Designing a nanobody against an Orbiliaceae extracellular metalloproteinase

The target is an extracellular metalloproteinase from Orbiliaceae, or possibly one domain of it: MSFSWRINVTVVNNSESDMHYENCSPQVMHHDDPPTVPKGSKKTFIVSFSGADVGDHYIQYSHSGESVRLYFQSKRSTNSPITTNDPENDRRIRSSSNSGPGVYDRSVEYHVAEGLHKG

The starting nanobody, numbered sequentially along its chain, is: EVQLVESGGGVVQPGGSLRLSCVASRIITDRSSFAWYRQTPGNQRDWLATIKYGDRTNYADSVKGRFTVSRDNAKNTVYLQMNSLRPEDTALYYCRDNNGLYWGQGTLVTVSS

Computed backbone of the complex, before any changes:
């Protein structure tokens, strides 16, 4: 038997354009598409993935004519924290997670600024 | 490397219709995400429409009800049906592969009398 992680994802759109959901990495599941995040607003939604899936996951949104990937990492144990390390080092994003020993409500939060990924 | 080739642009009168095509050099699947954008000189690309997992779609308010994005996975092709065209729809239209983050070179649409 496997278990599913359920992650509360908050996206804070501090950019100049609405952010529209584009896709996610293959292991991320959702019943309804993650919502559009209007400029100057924030939205919270839930995604899930199999507890057997370890590694980098992402949710991808449009961002001012380009895209942004909002990364998180899972481990095999429900007691292991969810992390939000960004392998692309995208300067538009500041992120955090609710993590640590005994954390039961899994959450990640992304603050997305205006700007360019690499410049 | 994915190549995207848009076609179907041209000159049309206000109120007219055009169908744009985007042929991808990769296999398109039900999990693929593609978008249409447009751009006018001196401005950022404006998002218009996305087709994503399960053929679910989303549209910018400025085109909702007038434009329809669709795809034919067997032909590796994404479409944008544009109806009730207005002069402000004049732009260079781009196809975007959201999975690989690739752009096409664009196809020009001009709406004028």
């Amino acid at each position: 038997m496997s278990f599913s992680w359920r992650i509360n994802v908050t996206v804070v759109n501090n950019s100049e354009s609405d952010m529209h959901y584009e896709n996610c990495s293959p292991q991320v599941m959702h019943h309804d598409d993650p919502p559009t995040v209007p400029k100057g607003s924030k939205k919270t939604f839930i995604v899930s993935f199999s507890g057997a899936d370890v590694g980098d996951h992402y949710i991808q949104y449009s961002h001012s004519g380009e895209s942004v990937r909002l990364y998180f990492q899972s481990k095999r144990s429900t007691n292991s924290p969810i992390t939000t390390n960004d392998p692309e080092n995208d300067r538009r994003i500041r992120s955090s997670s609710n993590s640590g020993p005994g954390v039961y409500d899994r959450s990640v939060e992304y603050h997305v600024a205006e700007g360019l990924h690499k410049g | 490397e994915v190549q995207l080739v848009e076609s179907g642009g041209g000159v049309v009168q206000p109120g007219g219709s055009l169908r744009l095509s985007c042929v991808a050099s990769r296999i398109i699947t039900d999990r693929s995400s593609f978008a249409w954008y447009r751009q006018t000189p001196g401005n950022q690309r404006d998002w218009l429409a996305t087709i994503k997992y399960g053929d679910r779609t989303n549209y910018a308010d400025s085109v909702k009800g007038r434009f329809t994005v669709s795809r034919d996975n067997a032909k590796n092709t994404v479409y944008l049906q544009m109806n009730s065209l207005r002069p402000e729809d004049t732009a260079l239209y781009y196809c975007r592969d959201n999975n690989g983050l690739y752009w096409g070179q664009g196809t020009l649409v001009t709406v004028s009398s």

Every structure and binding outcome here comes from computation rather than experiment.

What happens if the nanobody's CDR1 takes the substitution R to M at position 31? Prediction: this is expected to hurt badly. R31 rests against target P26, whereas the variant cannot be placed reliably on the target. Methionine is also long and flexible, so arginine's charge or polar tip may matter. The starting design remains the template for further substitutions.

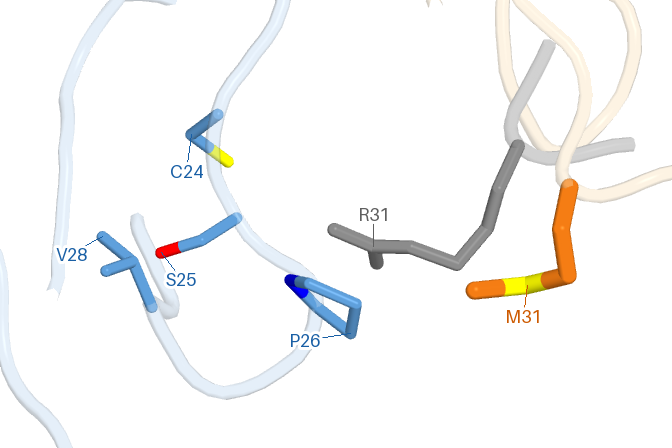
R to M at position 31 near target S25, P26 and V28, with the old side chain gray, the new one orange and target residues blue. Each close-up shows one of several predicted models, with close polar atoms joined by dashes; the discussion ignores those that don't recur across predictions.

How does the template respond to R to G at position 31, K to R at 52, R to Q at 56 and N to S at 58? Prediction: the set is expected to hurt greatly. In the template's CDR2, K52 and R56 form salt bridges with target D33, and N58 hydrogen-bonds to target T36. No convincing complex emerges once these and R31 change, and no single substitution can be blamed.

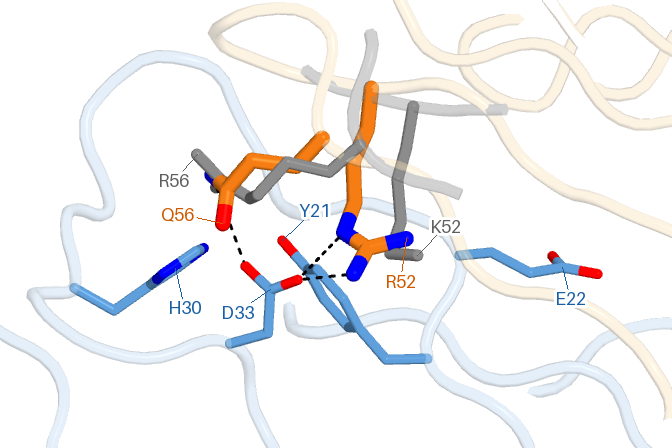
K to R at position 52 and R to Q at 56, near target Y21, E22 and D33.

What about T to Q at position 50, in CDR2? Prediction: it is expected to help. T50 only grazes target Y21, while the longer glutamine hydrogen-bonds to that residue's backbone. This added reach seems to outweigh a little lost packing at binder S33 and K52. The variant becomes the template.

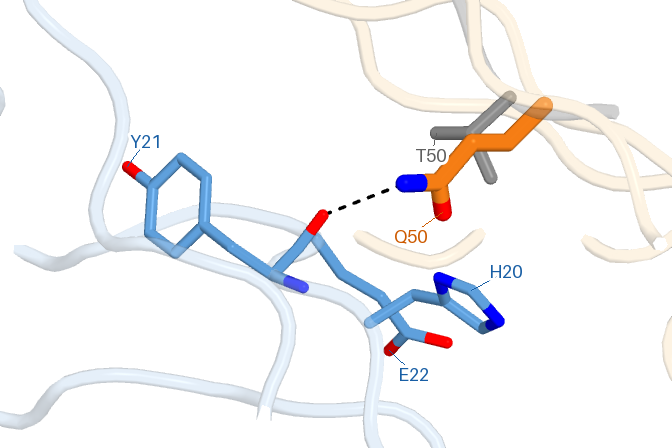
T to Q at position 50, beside target H20, Y21 and E22.

How does S to K at position 33, in CDR1, fare? Prediction: it is expected to hurt severely. Binder S33 hydrogen-bonds to the backbone of target E22, and with lysine there is no dependable binding arrangement. A site so near the target's main chain probably has little room for a long side chain.

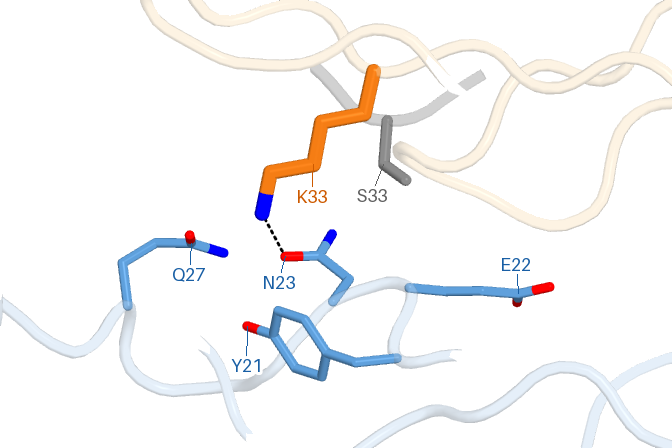
S to K at position 33, near target E22 and N23.

What does a round combining Q to T at position 50, K to G at 52, N to F at 58 and L to E at 101 bring? Prediction: together they are expected to hurt a great deal, leaving no credible complex. The set removes Q50's hydrogen bond and K52's salt bridge. In CDR3, it also replaces a leucine lying against target R69 with an acid, possibly unwelcome near target E88. These effects cannot be separated.

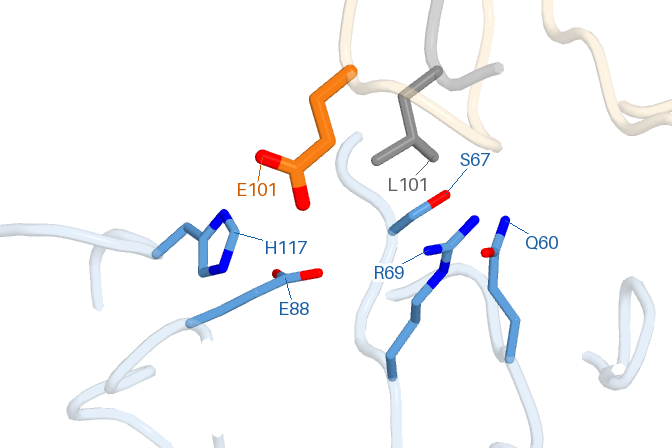
L to E at position 101, near target Q60, R69 and E88.

What follows from R to L at position 96, in CDR3? Prediction: the substitution is expected to hurt sharply. R96 hydrogen-bonds to target S67, which a leucine side chain cannot do, and the variant finds no reliable placement. This spot appears to need a polar, perhaps positive, group.

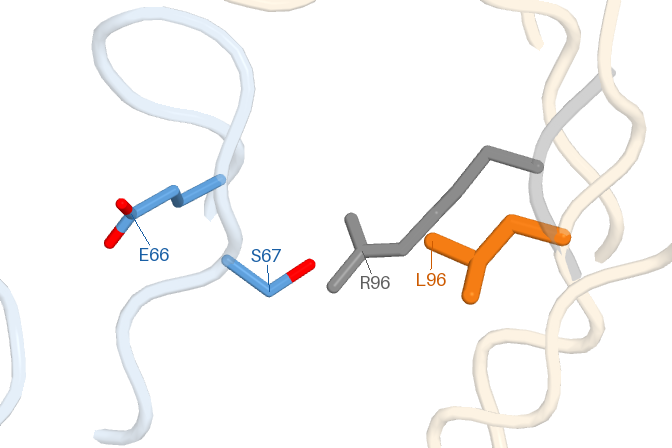
R to L at position 96, beside target E66 and S67.

Does it help or hurt to pair Q to R at position 50 with L to M at 101? Prediction: the pair is expected to hurt heavily. The template's Q50 bonds to the backbone of target Y21 and its L101 leans on target R69, but the variant's binding mode is uncertain. Arginine may crowd position 50, though methionine could share the blame.

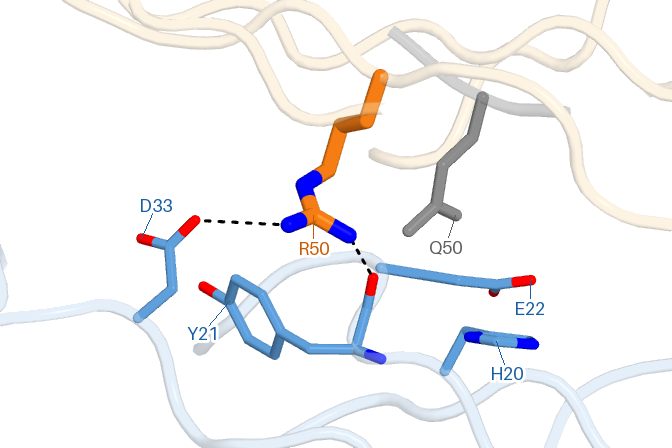
Q to R at position 50, near target Y21, E22 and D33.

And what of Q to M at position 50, Y to H at 53, N to R at 58 and L to W at 101? Prediction: this round is expected to hurt badly, with no trustworthy complex. Methionine lacks Q50's hydrogen-bonding amide, histidine alters Y53's contact with target Q27, and positions 58 and 101 gain bulk. Any of these could be responsible, and the template still differs from the start only by Q50.

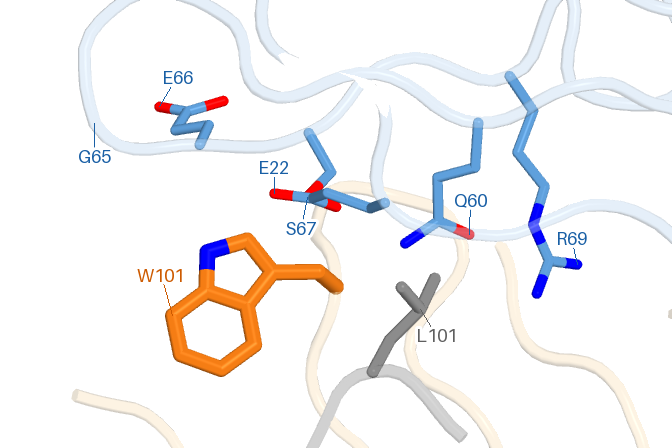
L to W at position 101, near target Q60, S67 and R69.

How does CDR3 take N to D at position 99 with L to R at 101? Prediction: these are expected to help. D99 keeps the backbone hydrogen bond to target R69 and adds a bond to target N23, although binder N98 loses its own bond to N23. Where leucine touched only R69, R101 also lies along target Q60 and S67 and forms a salt bridge with target E88. The new polar contacts plausibly outweigh repulsion between the two arginines. Neither substitution is tested alone, and both enter the template.

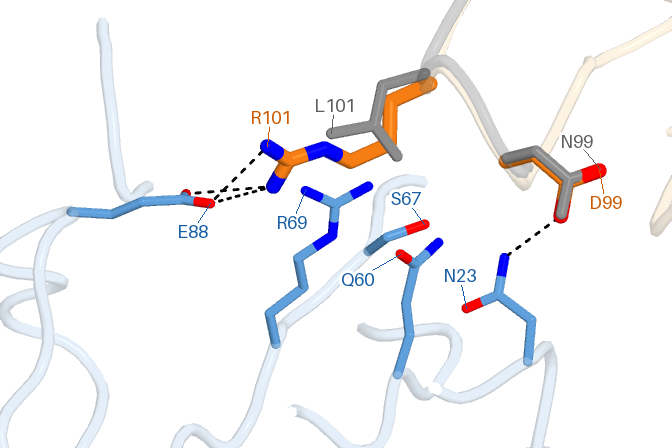
N to D at position 99 and L to R at 101, with target N23, R69 and E88.

What results from R to Y at position 56 and D to S at 99? Prediction: they are expected to hurt greatly, and the variant cannot be positioned with confidence. Tyrosine cannot reproduce R56's salt bridge with target D33, and serine may be too short for D99's bond to target N23. Either loss could matter.

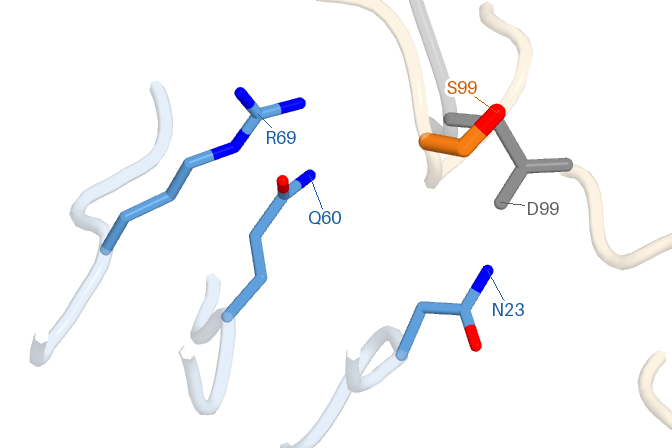
D to S at position 99, near target N23, Q60 and R69.

What is the effect of K to G at position 52 with R to K at 96? Prediction: the pair is expected to make little difference. Glycine gives up K52's packing on target Y21 and E22 and its salt bridge with target D33. K96 retains the hydrogen bond to target S67 and gains a salt bridge with E22, while binder R31, Y37 and Q44 pick up contacts. Gains and losses may cancel, and the template is unchanged.

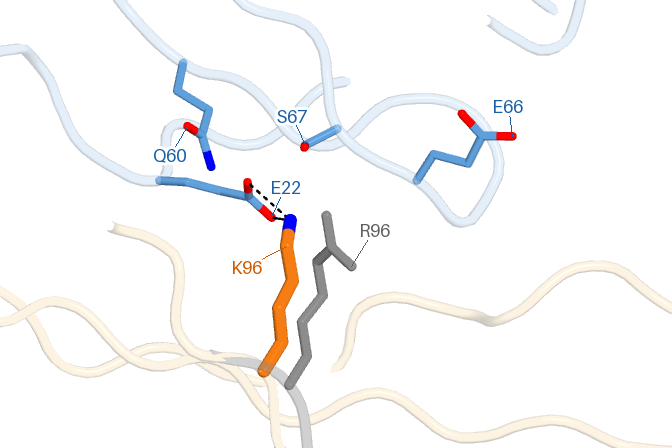
R to K at position 96, with target E22 and S67.

Suppose R to K at position 96 comes with R to Y at 101: what then? Prediction: this combination is expected to hurt severely. K96 makes the same contacts as in the previous round. Y101 still covers target Q60, S67 and R69, and even hydrogen-bonds to R69, but the salt bridge with target E88 is gone. Since K96 was tolerated alongside G52, that lost charge pair is the likelier cause.

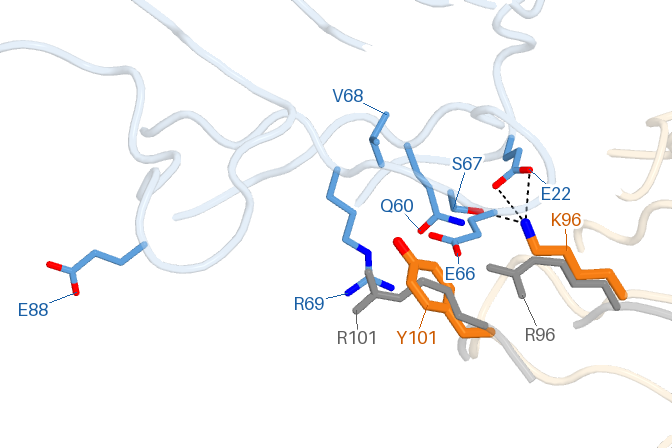
R to K at position 96 and R to Y at 101, with target E22, R69 and E88.

Where does K to N at position 52 lead? Prediction: it is expected to hurt. Asparagine trades lysine's packing and salt bridge for hydrogen bonds to target D33 and the backbone of target Y21. Elsewhere, binder W103 gains a packing contact while Y37 and R101 each lose one. New hydrogen bonds need not pay, perhaps because polar groups must shed water to form them.

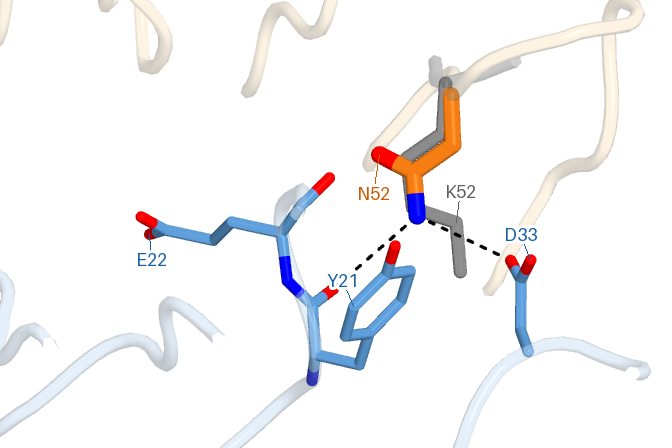
K to N at position 52, beside target Y21, E22 and D33.

How about S to R at position 33? Prediction: the substitution is expected to hurt sharply. Arginine rests on target N23 but forfeits serine's bond to the backbone of target E22. Binder K52 loses its packing and D99 its bond to target R69, although framework residues gain contacts. As with lysine here, a long side chain seems to disturb the fit.

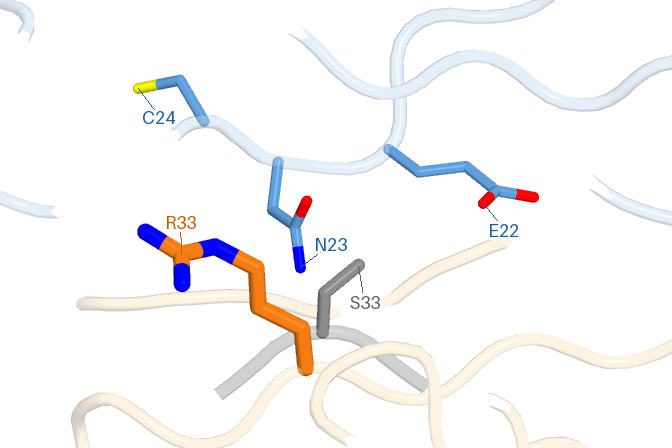
S to R at position 33, near target E22, N23 and C24.

What does K to L at position 52 do? Prediction: it is expected to leave binding about the same. Leucine stays against target Y21 without the salt bridge to target D33, and binder N98 regains its bond to target N23. That bridge therefore looks dispensable, though the contacts do not fully explain why asparagine fares worse. The template keeps K52.

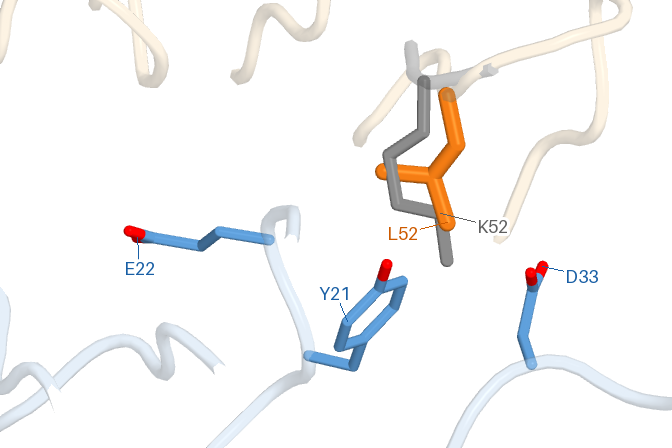
K to L at position 52, beside target Y21, E22 and D33.

What comes of Q to N at position 50, K to G at 52, N to S at 58 and R to K at 96? Prediction: the set is expected to help, and it becomes the template. N50 bonds to the backbone of target E22 instead of Y21, and packs against E22. K96 swaps arginine's bond to target S67 for a salt bridge with E22, and framework Y37 hydrogen-bonds to E22 too. G52 makes no lasting contact, and S58 merely brushes Y21. Because G52 and K96 together were neutral, the gain probably depends on N50, S58 or their interplay with that pair.

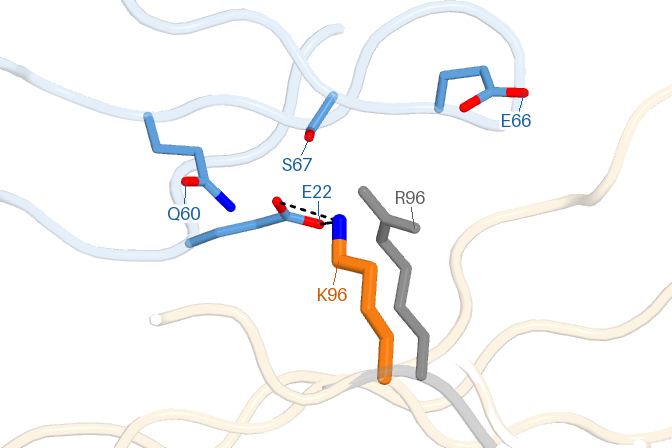
R to K at position 96, with target E22, Q60, E66 and S67.

This design is the best overall, with a confidently modelled interface, and is predicted to bind far better than the start: EVQLVESGGGVVQPGGSLRLSCVASRIITDRSSFAWYRQTPGNQRDWLANIGYGDRTSYADSVKGRFTVSRDNAKNTVYLQMNSLRPEDTALYYCKDNDGRYWGQGTLVTVSS

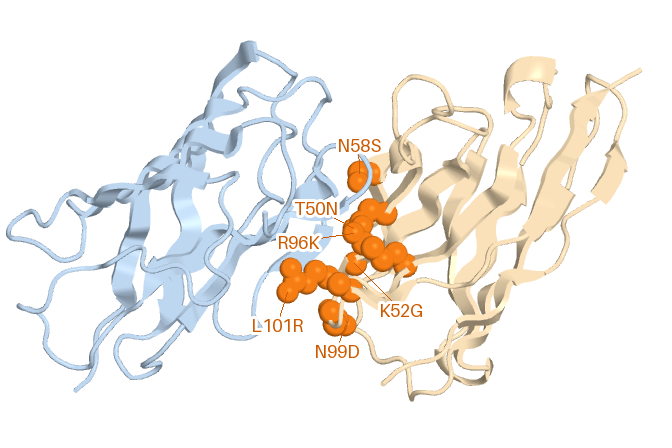
The whole final complex, with the target pale blue, the binder pale orange and side chains that differ from the start as orange spheres.

The predictions favor a binder that surrounds target E22 with polar partners: a small serine at position 33 and an amide at 50 for its backbone, and Y37 and K96 for its acidic side chain. In CDR3, they favor D99 bonding to target N23 and R69, together with a positive residue at 101 that reaches target E88. The best design also keeps R31 against target P26 and R56 paired with target D33, while framework Q44, R45 and W47 meet target S64, E66 and H20, respectively.

Position 52 tolerates leucine, or glycine alongside K96, but asparagine is disfavored. The predictions also argue against long basic residues at 33, methionine at 31, leucine at 96 and, less directly, giving up the positive charge at 101.